Designing a nanobody against a Thermofilaceae nucleotidyl transferase domain

The target was a polymerase nucleotidyl transferase domain-containing protein from Thermofilaceae, possibly just one domain of it.

Target sequence: MHSSEKLKDSAEVLRRLSRVVEDPELLEGLCAIIADLVEAFRPLSVVVAGSLARGRFVKGVSDVDLLVVVERVRDEDRFHLRAVGSTDVEITVVGLDELVEAVGRGNQFYRECLDGVEVYGELLPELRRRAGLHS

Starting nanobody, numbered sequentially like the target: EVQLVESGGGLVQTGDSLRLSCAASGSTSSIYMRAWFRQAPGKQRELVARVLDDGRTNYADFAKVRFTISRDTAKQTVYLQMSSLRPEDTAVYYCAVKGPLGRYWGQGTQVTVSS

This is the structural model for those sequences.
Amino acid sequence: MHSSEKLKDSAEVLRRLSRVVEDPELLEGLCAIIADLVEAFRPLSVVVAGSLARGRFVKGVSDVDLLVVVERVRDEDRFHLRAVGSTDVEITVVGLDELVEAVGRGNQFYRECLDGVEVYGELLPELRRRAGLHS
Amino acid sequence: EVQLVESGGGLVQTGDSLRLSCAASGSTSSIYMRAWFRQAPGKQRELVARVLDDGRTNYADFAKVRFTISRDTAKQTVYLQMSSLRPEDTAVYYCAVKGPLGRYWGQGTQVTVSS
């Protein structure tokens, strides 16, 4: 990936993430983690979910959930645990079709993730539509 | 609020089996992920296995063959069946659950596998 594209991606991630993250250390750390995920997985979308997306984040208590949507995922890539200071960052990597199918069958974990905030990519509105998330 | 009560840890010998249990109580209806993690002395905490609310599971590579996560939805209990235990499985095993308000941890249960 060109350095110019990385800078544009990073600036856009920062802009979107700053809407839900007030703590500067957490913001910086999450941006770095998301940049690593973009480089490693070339995802279709990255979504911030859980208490952070709902405005219920409590520093020292809450963790951060990231959903990484890819075209296809290898089994060894499906779950990662990272951290920013004392805050755990739980990362779920899921295939697009797999995600849509699981939400359609009532998977509450992915449904909660799709109520989150998309910080990379432009896919979340379409994912919600395909998944029927108005039910 | 969710409370977790872990049980089943102990001292066993190489090759033994052991079943860990974690009963959840409180506001459990919205729990959508249940998991076991472990932490050996001087090492980072690592996922052993997790199960999602639709039954999907993910396992660490070391656990795929020898360990099985399962749950009893009616009892709000998650299990970890461990077989063919080895000294390198010695660790504190933590139950974790996740819902809309975040993640909850148990206090951990010690598993010690002697040679």
């Amino acid at each position: 990936m060109h350095s110019s594209e990385k800078l544009k991606d990073s600036a856009e991630v920062l802009r979107r993430l700053s809407r839900v993250v007030e703590d500067p250390e957490l913001l910086e750390g999450l941006c770095a983690i998301i940049a690593d995920l973009v480089e490693a997985f070339r995802p279709l979308s990255v979504v911030v979910a859980g208490s952070l997306a709902r405005g219920r984040f409590v520093k020292g208590v809450s963790d951060v959930d990231l959903l990484v949507v890819v075209e296809r995922v290898r089994d060894e890539d499906r779950f990662h645990l990272r951290a920013v200071g004392s805050t755990d960052v739980e990362i779920t990597v899921v295939g697009l079709d797999e995600l849509v199918e699981a939400v359609g069958r009532g998977n509450q974990f992915y449904r909660e993730c799709l109520d989150g905030v998309e910080v990379y990519g432009e896919l979340l509105p379409e994912l919600r539509r395909r998944a029927g998330l108005h039910s | 609020e969710v409370q977790l009560v872990e049980s089943g840890g102990g001292l066993v010998q190489t090759g033994d089996s052991l079943r860990l249990s974690c009963a959840a109580s409180g506001s459990t209806s919205s729990i959508y992920m249940r998991a076991w993690f472990r932490q050996a002395p001087g090492k980072q905490r690592e996922l052993v296995a997790r199960v999602l609310d639709d039954g999907r599971t993910n396992y660490a590579d070391f656990a795929k063959v020898r360990f099985t996560i399962s749950r009893d939805t009616a009892k709000q209990t998650v299990y970890l069946q461990m077989s063919s235990l080895r000294p390198e499985d010695t660790a504190v095993y933590y139950c974790a659950v996740k819902g809309p308000l975040g993640r909850y941890w148990g206090q951990g249960t010690q598993v010690t596998v002697s040679s």

All structures and binding outcomes here were computed, and none was measured.

1. According to the prediction, the Y32R design bound worse than the parent sequence. Tyr32, in the binder's CDR1, had rested against the target's helical residues Gln108, Phe109 and Glu112. With arginine the complex could not be placed reliably, suggesting that a flexible cation replaced the ring poorly.

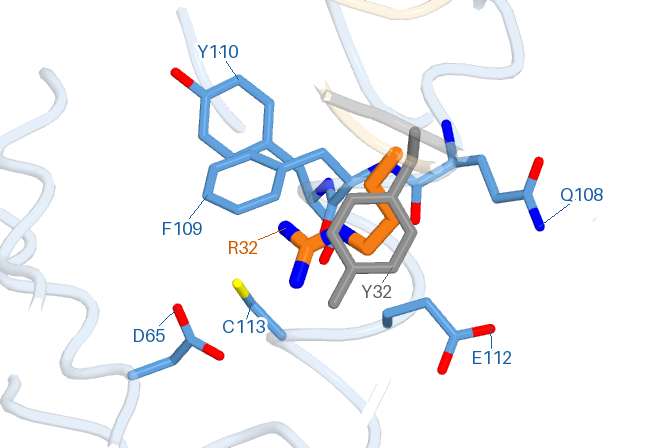
Y32R overlaid on the parent pose near target Gln108, Phe109 and Glu112, with the old side chain gray, the new orange and target residues blue. Throughout, dashed lines are the polar contacts of just the one model drawn; the discussion ignores those that don't recur across predictions.

2. For Y32F+G102N, predicted binding was greatly diminished. Binder position 32 kept its ring but lost its hydroxyl, while CDR3's Gly102, which had no steady contact, gained a side chain. The pose became uncertain, and neither swap could be blamed individually.

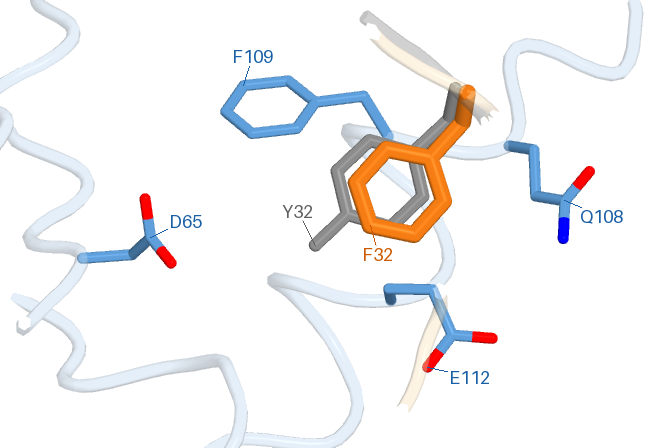
Y32F beside target Gln108, Phe109 and Glu112.

3. The binder next received G102R, and the computed outcome was a steep decline. Its Gly102 had no stable target contact to lose, and the arginine design gave no dependable pose, so the contacts left this result unexplained.

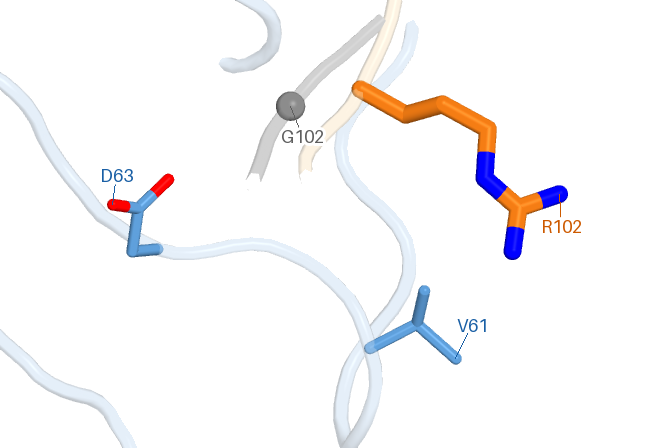
G102R near target Val61 and Asp63.

4. The model suggested that S29R+R103S greatly loosened binding. Ser29 in CDR1 had only grazed target Gln108, whereas Arg103 in CDR3 had formed salt bridges with target Asp63, Asp88 and Glu90. No reliable pose remained. Losing the charge opposite this acidic patch was a plausible cause, though untested alone.

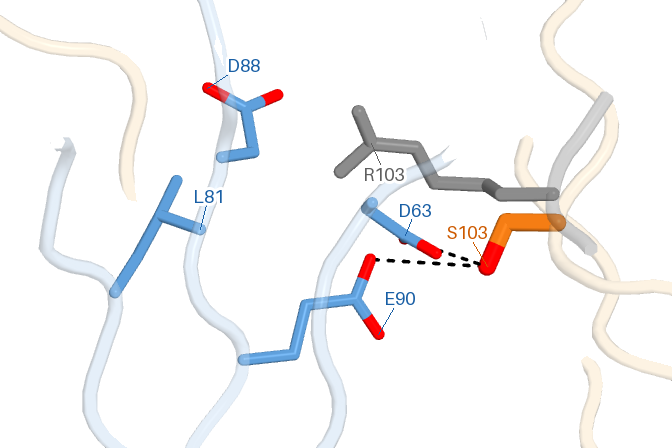
R103S near target Asp63, Asp88 and Glu90.

5. The D53R design was predicted to bind far worse than the parent sequence. Asp53 in CDR2 had lain against target Asn107 and Gln108, hydrogen-bonding to the latter's backbone. Arginine left the docking unresolved, perhaps because a long cation could not reproduce that close polar fit.

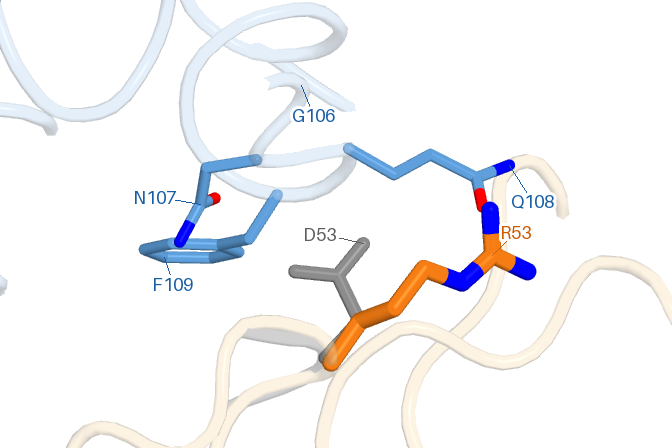
D53R overlaid on the parent pose near target Asn107 and Gln108.

6. With Y32E+L52F, modelled binding was much weaker. Binder Tyr32 and CDR2's Leu52 had both touched target Phe109, and the new design had no trustworthy pose. Trading a ring for a carboxylate near target Glu112 may have been costly, but the two effects were not separated.

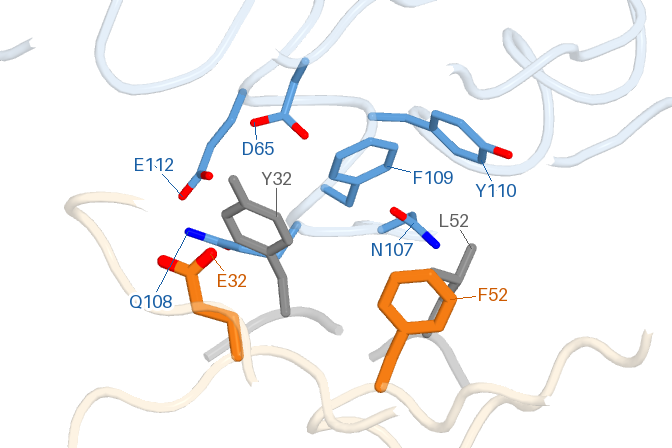
Y32E+L52F around target Phe109 and Glu112.

7. The swaps R50V+R103G brought a large predicted decline. Arg50 in CDR2 had leaned on target Phe79 and hydrogen-bonded to Thr92, both in strands, while binder Arg103 had paired with the acidic patch. Removing both long, charged side chains left no credible pose, with each swap's share unknown.

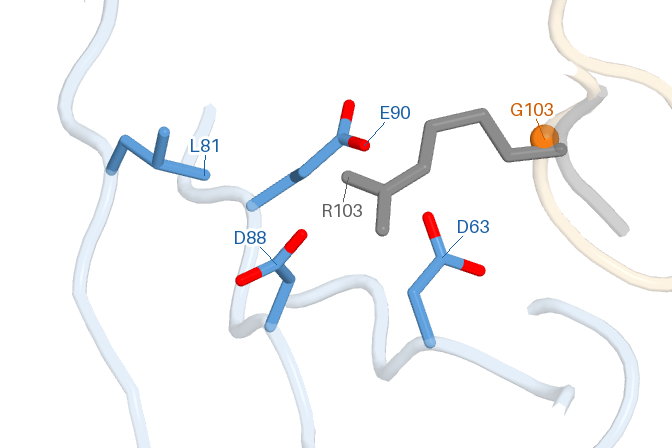
R103G overlaid on the parent pose near target Asp63, Asp88 and Glu90.

8. The modelled complex suggested that L101D tightened binding. Leu101 in CDR3 had simply rested against Arg56 in a target loop, whereas aspartate formed a salt bridge with it. A complementary charge apparently suited this basic spot better than a hydrocarbon. This design became the parent sequence.

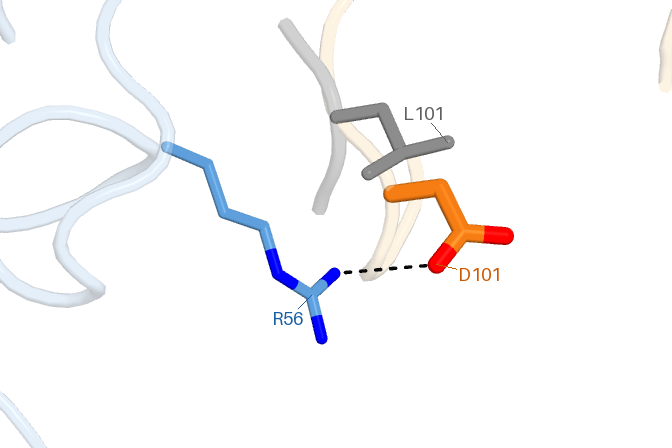
L101D beside target Arg56.

9. According to the prediction, Y32I+N58R bound far worse than the parent sequence. The binder lost the Tyr32 ring beside target Phe109, along with CDR2's Asn58, which had touched target Phe79. Its placement was uncertain. The result fitted a preference for tyrosine at 32, although the added arginine could also have contributed.

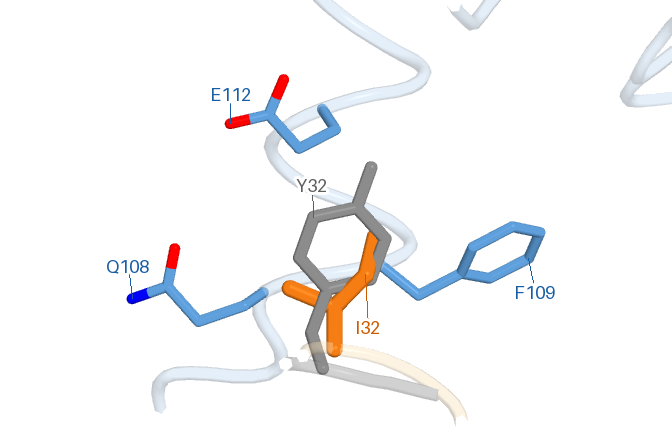
Y32I overlaid on the parent pose near target Gln108, Phe109 and Glu112.

10. For L52V, computed binding was sharply diminished. Valine still touched target Phe109, as leucine had, and binder Arg56 even gained a hydrogen bond to target Tyr110. The contacts therefore did not explain the loss, though the shorter side chain may have filled the space less well.

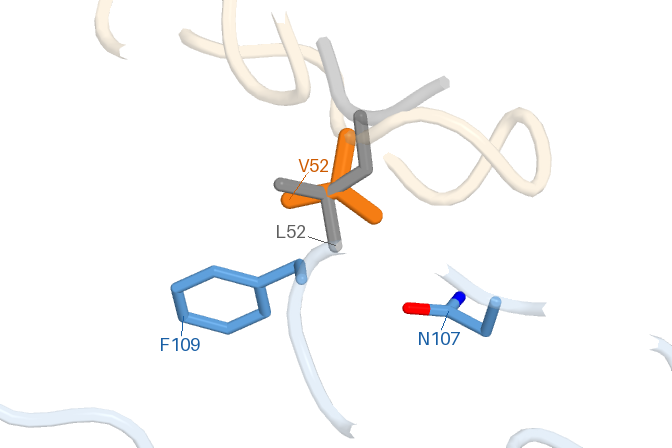
L52V beside target Asn107 and Phe109.

11. The binder was given L52M+R103I, and the predicted outcome was a severe decline. Flexible methionine replaced the leucine against target Phe109, and isoleucine removed the charge that had paired with target Asp63 and Glu90. No pose was convincing. Again the loss of binder Arg103 was suspect, but not isolated.

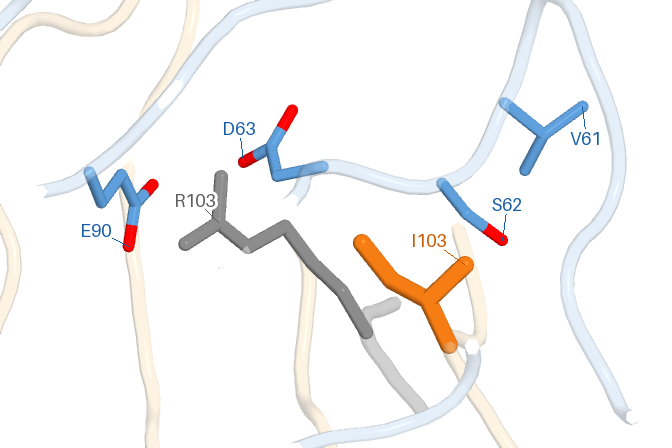
R103I near target Asp63 and Glu90.

12. The model indicated that P100I loosened binding. Pro100 in CDR3 had only brushed target Arg54, Arg56 and Glu112. Isoleucine made a backbone hydrogen bond to that Arg54, but binder Arg103 stopped packing against target Asp63. Proline's rigidity may have helped hold the loop in shape.

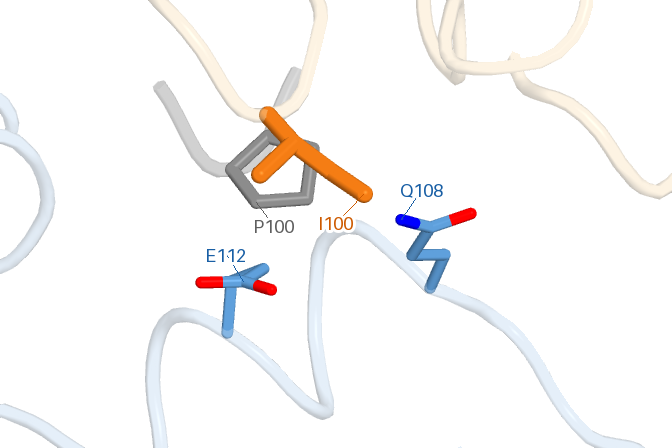
P100I near target Gln108 and Glu112.

13. The D53T+P100Y design was expected to bind far worse than the parent sequence, in which binder Asp53 only skimmed target Gln108 and Pro100 made glancing contacts. The variant could not be docked with confidence. Such light contacts explained little, although altered loop shapes were a possibility.

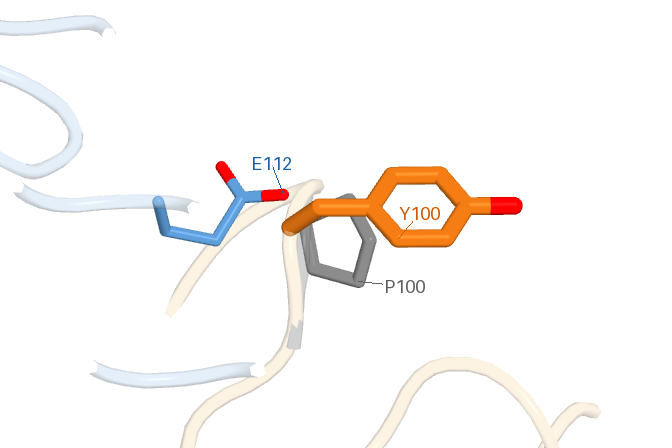
P100Y overlaid on the parent pose near target Glu112.

14. With L52F+N58E, predicted binding was enhanced. Binder Phe52 kept leucine's contact with target Phe109 and also reached Asn107. Position 58 moved from target Phe79 to Arg78, though its new negative charge lay near target Glu98. Elsewhere, binder Lys98 gained packing on Phe109, while Arg103 lost its packing on Asp63. The broader ring and an acid beside arginine could each have helped. Both swaps entered the parent sequence.

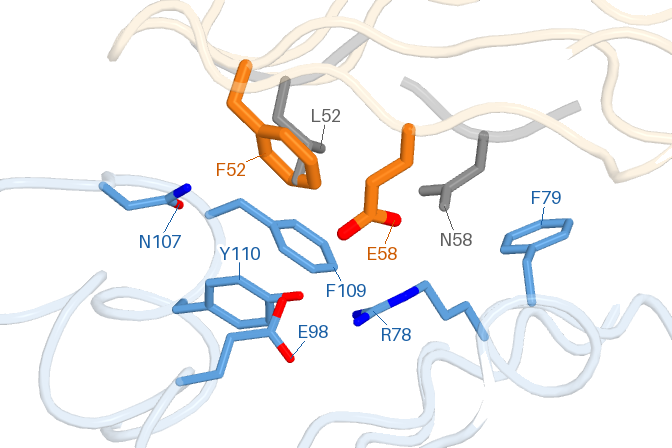
L52F+N58E among target Arg78, Phe79, Glu98, Asn107 and Phe109.

15. The swaps F52W+D54N produced a large computed decline. Binder Phe52 had covered target Asn107 and Phe109, and Asp54 in CDR2 had hydrogen-bonded to that same asparagine. No dependable pose emerged. Tryptophan may have been too bulky, or the lost negative charge may have mattered.

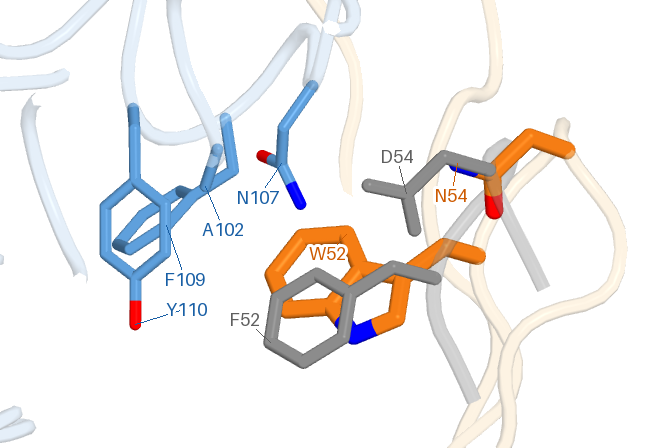
F52W+D54N near target Asn107, Phe109 and Tyr110.

16. The modelled complex suggested that M33Y tightened binding. Met33 in CDR1 had made no steady contact, but tyrosine packed against target Glu90 and Phe109 and hydrogen-bonded to Glu90. A ring bearing a hydroxyl seemed well matched to this aromatic and acidic pair. Binder Arg50 gained a salt bridge to Glu90, and Glu58 a hydrogen bond to target Tyr110. Against that, binder Lys98 and Arg103 lost packing on Phe109 and Glu90 respectively, and framework Asp61 approached the like-charged target Asp75. The swap was carried forward.

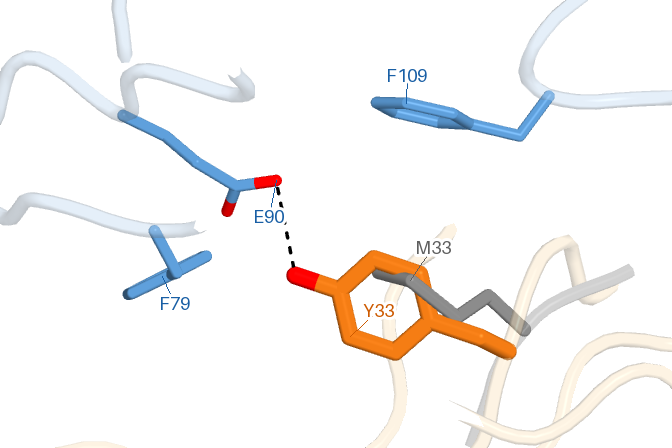
M33Y beside target Phe79, Glu90 and Phe109.

17. According to the prediction, R56S+G102R bound better than the parent sequence. Arg56 in the binder's CDR2 had touched target Ala102 but lay near the like-charged Arg105. Serine instead hydrogen-bonded to Arg105, while binder Asp54 gained a salt bridge to it and Asp53 a hydrogen bond to target Gln108. Binder position 102, which had just grazed target Asp63, now rested on Val61. Relief of repulsion was a plausible explanation, since G102R alone had fared badly, but that was in an earlier sequence and R56S was never tried alone. Both swaps were kept.

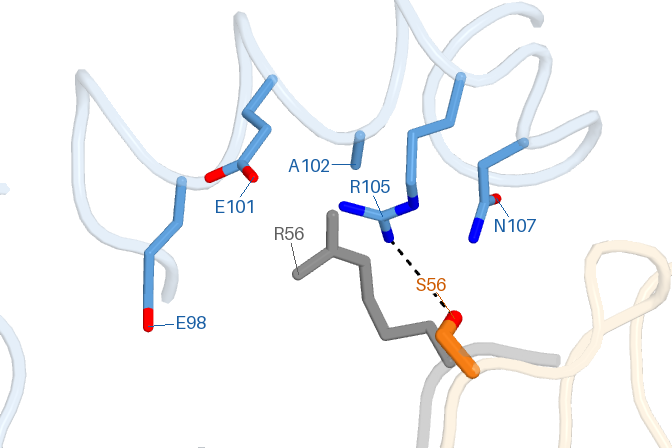
R56S near target Glu98, Ala102 and Arg105.

Design 17 was the best overall. It carried M33Y+L52F+R56S+N58E+L101D+G102R, had a confidently modelled interface, and was predicted to bind far better than the starting nanobody.

Final sequence: EVQLVESGGGLVQTGDSLRLSCAASGSTSSIYYRAWFRQAPGKQRELVARVFDDGSTEYADFAKVRFTISRDTAKQTVYLQMSSLRPEDTAVYYCAVKGPDRRYWGQGTQVTVSS

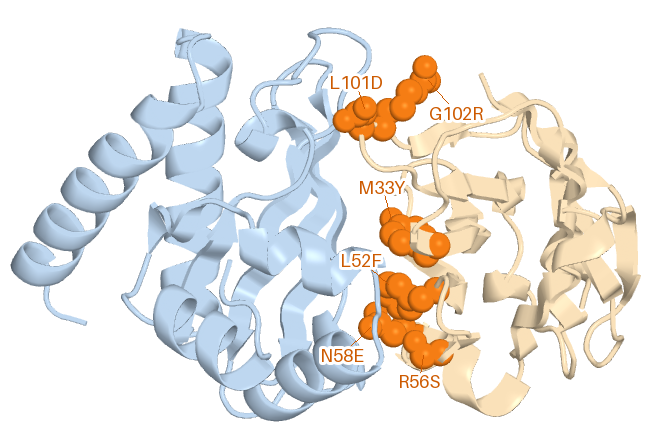
The final complex, with the target pale blue, the binder pale orange and side chains that differ from the start as orange spheres.

The predictions favored aromatic side chains around target Phe109: tyrosine at binder positions 32 and 33, and phenylalanine at 52. They favored positive charge at binder 50, 98 and 103, facing the acidic surface of target Asp63, Asp65, Asp88 and Glu90. Target Phe79 was covered by binder Phe37, Leu47 and Arg50.

Along the target's Arg105, Asn107 and Gln108, the preferred binder residues were short and polar: Asp53, Asp54 and Ser56. Binder Glu58 supplied a hydrogen bond to target Tyr110. Position 101 favored an acid, which paired first with target Arg56 and, in the final model, with Arg54, where the backbone of binder Pro100 also bonded.

On the binder, the predictions argued against shrinking position 52 to valine, putting arginine at 53, or replacing Tyr32, Pro100 or Arg103, although Arg103 was only changed alongside other swaps. A cation facing target Arg105 also appeared best avoided, and arginine at binder 102 was favored only in the final combination.